# Fitting an antibody to Replication factor A protein 3

The site on Replication factor A protein 3 from Triparma poses a mixed chemical problem. Its strands carry hydrophobic side chains that favor burial, while nearby helices and loops carry charged and polar groups that need either water or a hydrogen-bonding partner. An antibody Fv has to cover the first kind without stranding the second.

Target sequence: MAGPEAQQEPGFYPRINATMVKEPRYANLIVSIVGKCISNDGSSMMLETGDGQQVRIVHEGAMEPGQQTAYVEIVGCVTEDFVQHFVCRPMGDEFDLETYNEMIMLQNTKYQNITFQDEYITA

Starting design: VH: QVQLQQSGPRLVRPSQTLSLTCAISGDSVSSDSFFWSWIRQSPSRGLEWLGRTYYIEKWRNDYAVSVKSRITVNPDTSRNQFTLQLNSVTPEDTALYYCARSNIRTPESQLAYWGQGTLVTVSS VL: QSALTQPASVSGSPGQSITISCTGTSSDPEWANTVTWYQQHPDKAPKVLLYYATKRASGVSSRFSGSKSGNTASLTISGLQAEDQADYHCSSPSSSYGYVFGGGTKLTVL

All structures and binding outcomes here come from computer modelling, not from measurement. Binder residues are marked VH or VL and numbered sequentially along each chain.

In the starting model, VH F35, Y54, I56 and I104 gather around target I30, while VL D28, W31 and T34 meet target P24. Each variant is made from, and compared with, the working design, meaning the best so far.

## 1. VH S33I

What happens when a serine in CDR-H1 becomes isoleucine?

Prediction: The edit is expected to be deleterious. VH S33 has no steady target contact, and with isoleucine the complex cannot be modelled confidently, so contacts offer no explanation. Serine stays.

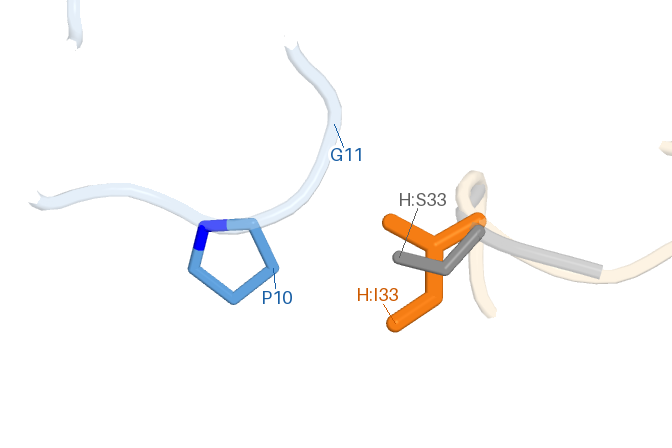
VH S33I is overlaid on the earlier pose, with the old side chain gray, the new one orange, and target P10 and G11 blue. Only one of the repeated predictions is pictured each time, with dashes for its possible hydrogen bonds; a bond that most other predictions lack is treated as absent in the text.

## 2. VL S95R

How does a long, positive side chain fare in CDR-L3?

Prediction: Arginine is predicted to be beneficial. Both residues make a backbone-to-backbone hydrogen bond with target E80. The pose shifts, and VH R105 loses its hydrogen bond to target Y13. Positive charge may suit the acidic loop holding target E80 and D81, though no salt bridge appears. VL S95R joins the working design.

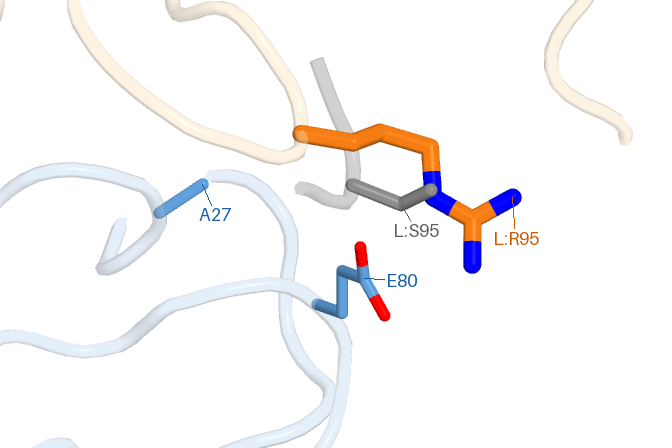
VL S95R is shown with target A27 and E80.

## 3. VH S33D

What does a negative charge do in CDR-H1?

Prediction: The computed effect is neutral. Where serine had no steady contact, aspartate grazes target P10 and G11. Elsewhere, VH E57 loses its salt bridge to target R89. Taken with the isoleucine variant, this suggests that the position prefers small polar residues. Serine is kept.

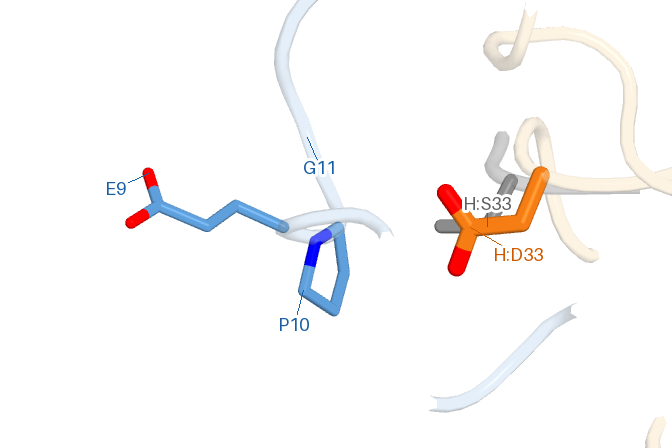
VH S33D appears beside target E9, P10 and G11.

## 4. VH N103Y

What follows from exchanging this CDR-H3 amide for an aromatic ring?

Prediction: The exchange is predicted to be neutral. Asparagine only brushes target E9, whereas tyrosine rests against target Q8. VH R105 regains its hydrogen bond to target Y13, and VH P107 reaches target Y26. Added contact need not improve predicted binding, and the edit is set aside.

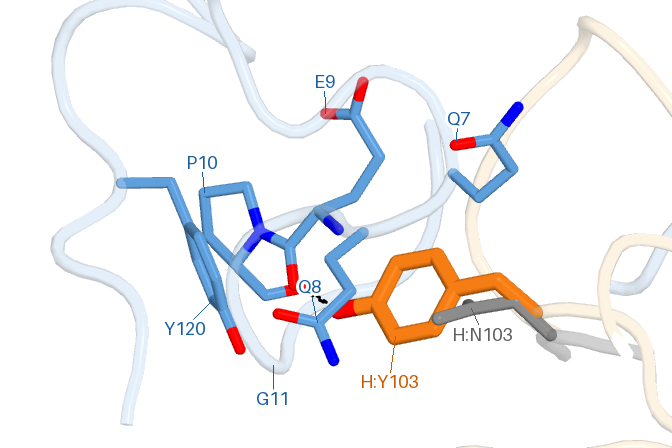
VH N103Y is drawn with target Q7 through G11 and Y120.

## 5. VH R105K

Does it matter which positive residue sits here in CDR-H3?

Prediction: Lysine is expected to make no appreciable difference. Arginine lies against target F12 and Y13. Lysine keeps both contacts and adds target G11, hydrogen-bonding to its backbone. Either long side chain seems able to cover this aromatic stretch. Arginine remains.

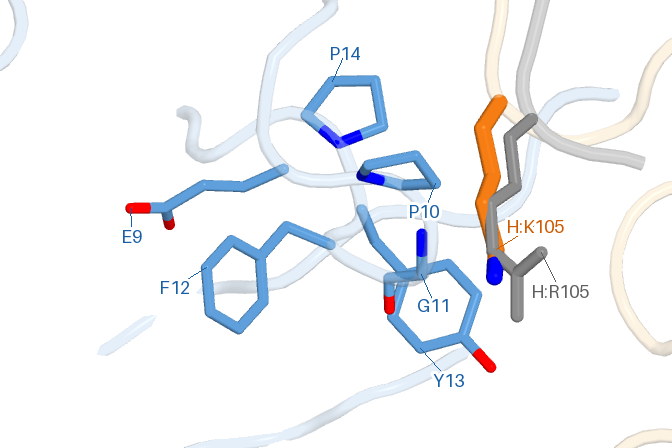
VH R105K is shown along target E9 through P14.

## 6. VH I104H

What if a branched hydrophobic residue in CDR-H3 becomes histidine?

Prediction: A beneficial effect is predicted. Like isoleucine, histidine sits against target I30, but its backbone now also hydrogen-bonds to that residue's backbone. The pose shifts, and VH P107 gains contact with target Y26. The flat ring may let the loop settle close enough for the backbones to pair. VH I104H is carried forward.

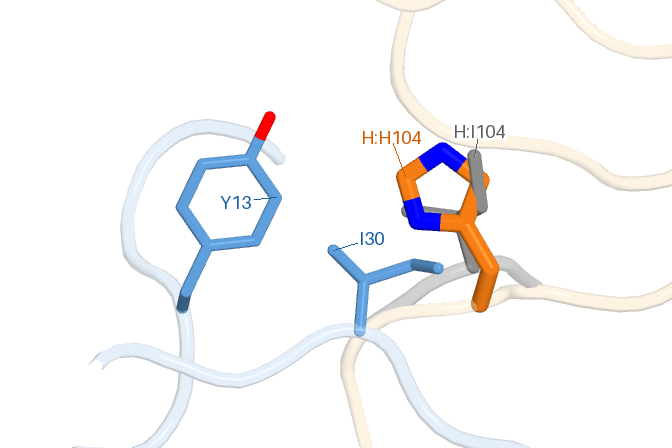
VH I104H appears with target Y13 and I30.

## 7. VH H104F

How does phenylalanine compare with that histidine?

Prediction: This variant is modelled as neutral. Although the pose shifts, phenylalanine preserves both the packing and the backbone hydrogen bond with target I30. Ring shape therefore seems more relevant than histidine's nitrogens. The working design keeps histidine.

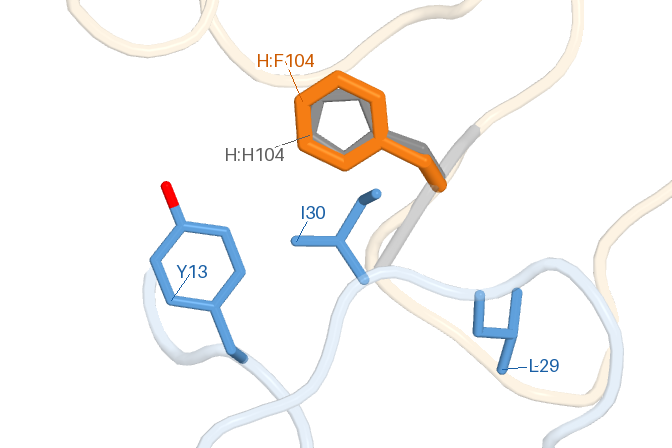
VH H104F is drawn with target Y13, L29 and I30.

## 8. VL S94G

What comes of removing a small side chain from CDR-L3?

Prediction: Glycine is predicted to be strongly deleterious. Serine makes only glancing contact with target A27 and N28; glycine has no steady contact, and the pose shifts. So small a loss hardly explains the outcome. Glycine's flexibility may instead loosen the loop that positions neighboring backbone hydrogen bonds. The edit is dropped.

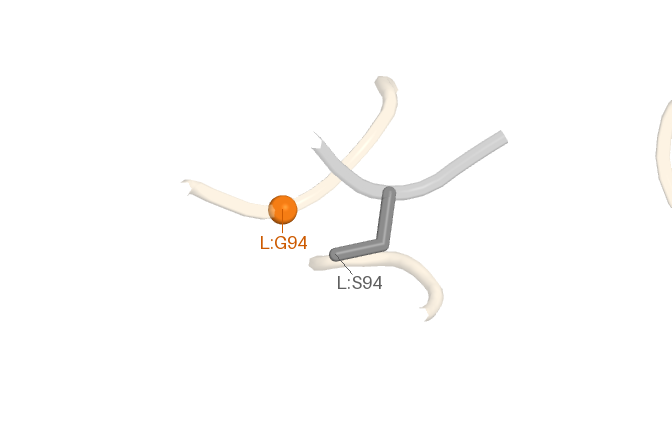
VL S94G is shown with no target residue near enough to draw.

## 9. VH I56F

How does a larger hydrophobic residue fare in CDR-H2?

Prediction: The computed effect is deleterious. Isoleucine nestles against target I30 and F86. With phenylalanine the antibody adopts a different pose, placing the ring against target E23 and P24. The ring probably fits the original hydrophobic patch poorly. Isoleucine stays.

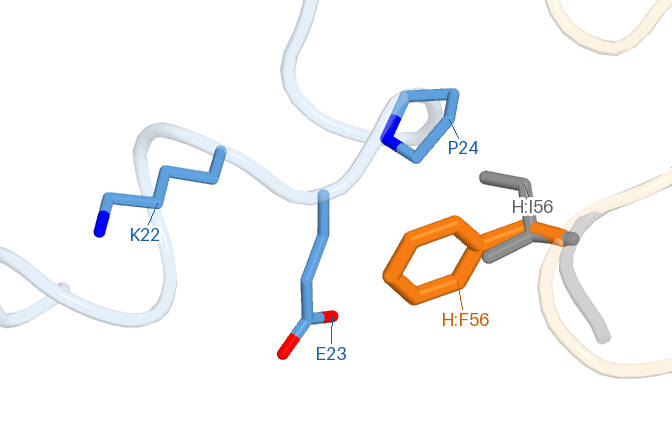
VH I56F appears with target K22, E23 and P24, the old binder overlaid on the new pose.

## 10. VL S58L

What does leucine do in place of a CDR-L2 serine?

Prediction: Leucine is expected to be neutral. Serine skims target M1, A2 and G3, and leucine, in a shifted pose, skims only the first two. The target's N-terminal tip seems to offer little surface for burying a hydrophobic group. The working design is unchanged.

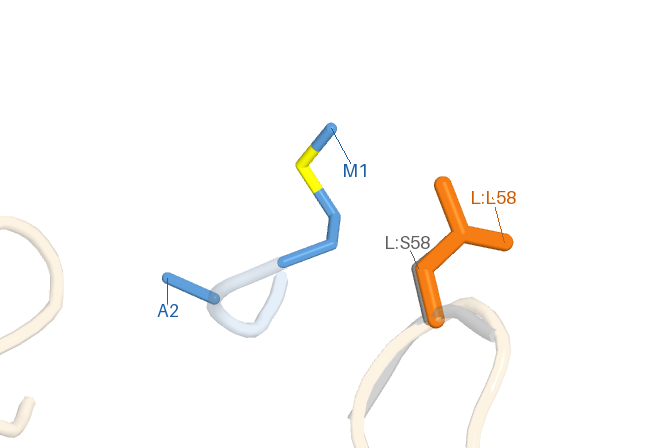
VL S58L is shown with target M1 and A2, the old binder superimposed on the new pose.

## 11. VL S96D

What happens when CDR-L3 gains an aspartate?

Prediction: A strongly deleterious effect is predicted. The hydrogen bond from this position's backbone to target T79 gives way to one with target N28, and the pose shifts. Repulsion from nearby target E80 is a plausible cause. Serine is retained.

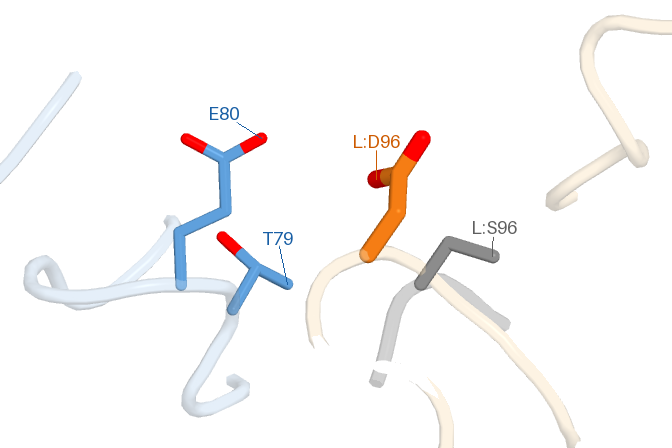
VL S96D is drawn beside target T79 and E80.

## 12. VH Q110S

Does shortening a polar CDR-H3 side chain matter?

Prediction: Modelled binding is essentially unchanged. A faint contact with target E5 becomes a faint one with target P4. Elsewhere, VH K58 and R60 form salt bridges with target E60, and VH A112 meets target P4. Shedding water from those charges may offset their attraction. Glutamine stays.

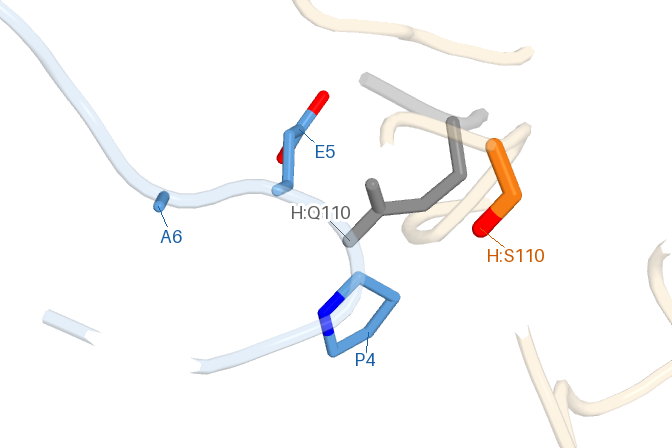
VH Q110S appears with target P4, E5 and A6.

## 13. VL R95N

What if the CDR-L3 arginine becomes a shorter, uncharged asparagine?

Prediction: The edit is predicted to be strongly deleterious. In the working design, arginine now hydrogen-bonds to the backbones of target V21 and E80 and lies against target A27 and E80, while its own backbone bonds to target T79 and E80. Asparagine yields no reliable pose to compare. Since serine also fares worse than arginine, reach and positive charge probably matter here. Arginine is kept.

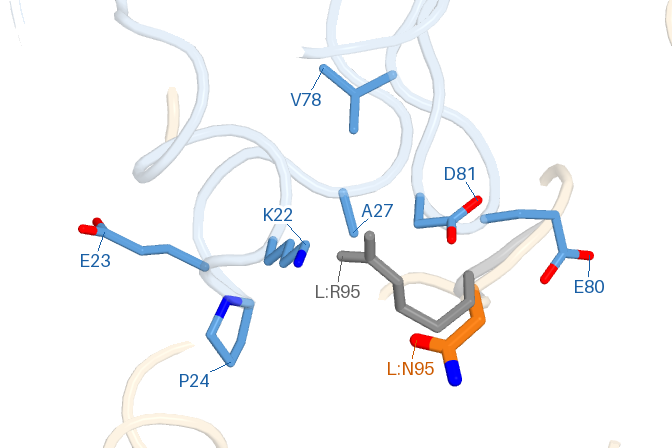
VL R95N is overlaid on the earlier pose, among target residues including A27, E80 and D81.

## 14. VH T106S

What is the effect of removing threonine's methyl group in CDR-H3?

Prediction: The variant is computed to be neutral. Both residues lightly brush target Q8 and L29, so the methyl seems dispensable. New contacts of VH R105 with target P14 and VL Y51 with target P4 bring no clear gain. Threonine remains.

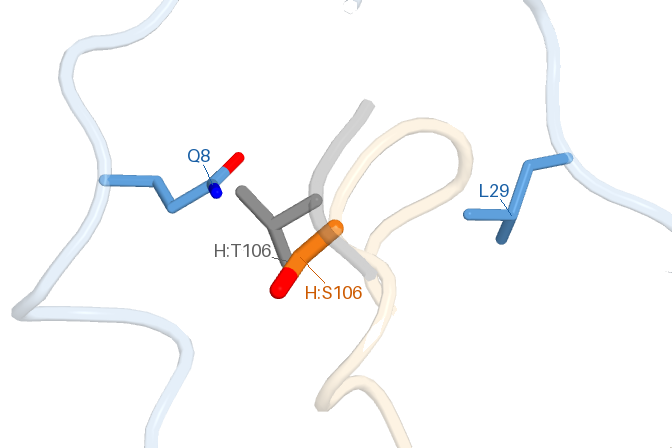
VH T106S is shown with target Q8 and L29.

## The resulting design

The best design carries VL S95R and VH I104H. It is predicted to be far better than the start, with moderate confidence in the modelled interface.

Final design: VH: QVQLQQSGPRLVRPSQTLSLTCAISGDSVSSDSFFWSWIRQSPSRGLEWLGRTYYIEKWRNDYAVSVKSRITVNPDTSRNQFTLQLNSVTPEDTALYYCARSNHRTPESQLAYWGQGTLVTVSS VL: QSALTQPASVSGSPGQSITISCTGTSSDPEWANTVTWYQQHPDKAPKVLLYYATKRASGVSSRFSGSKSGNTASLTISGLQAEDQADYHCSSPSRSYGYVFGGGTKLTVL

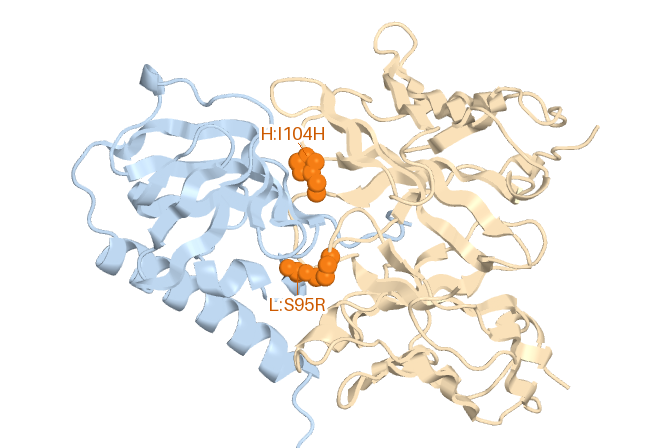
The final complex shows the target in pale blue and the binder in pale orange, with VL S95R and VH I104H as orange spheres.

## What this target wants

The predictions favor hydrophobic cover for target I30 and F86, supplied by VH F35, Y54 and I56, along with a ring at VH 104, where histidine and phenylalanine both permit backbone pairing. Arginine or lysine at VH 105 suits target F12 and Y13. VL D28, W31 and T34 cover target P24, though no edit tests them.

In CDR-L3, the predictions favor arginine at VL 95, flanked by serines, in a loop whose backbone bonds to target N28, T79 and E80. They argue against glycine at VL 94, asparagine at VL 95 and aspartate at VL 96 most strongly, and also against phenylalanine at VH 56 and isoleucine at VH 33.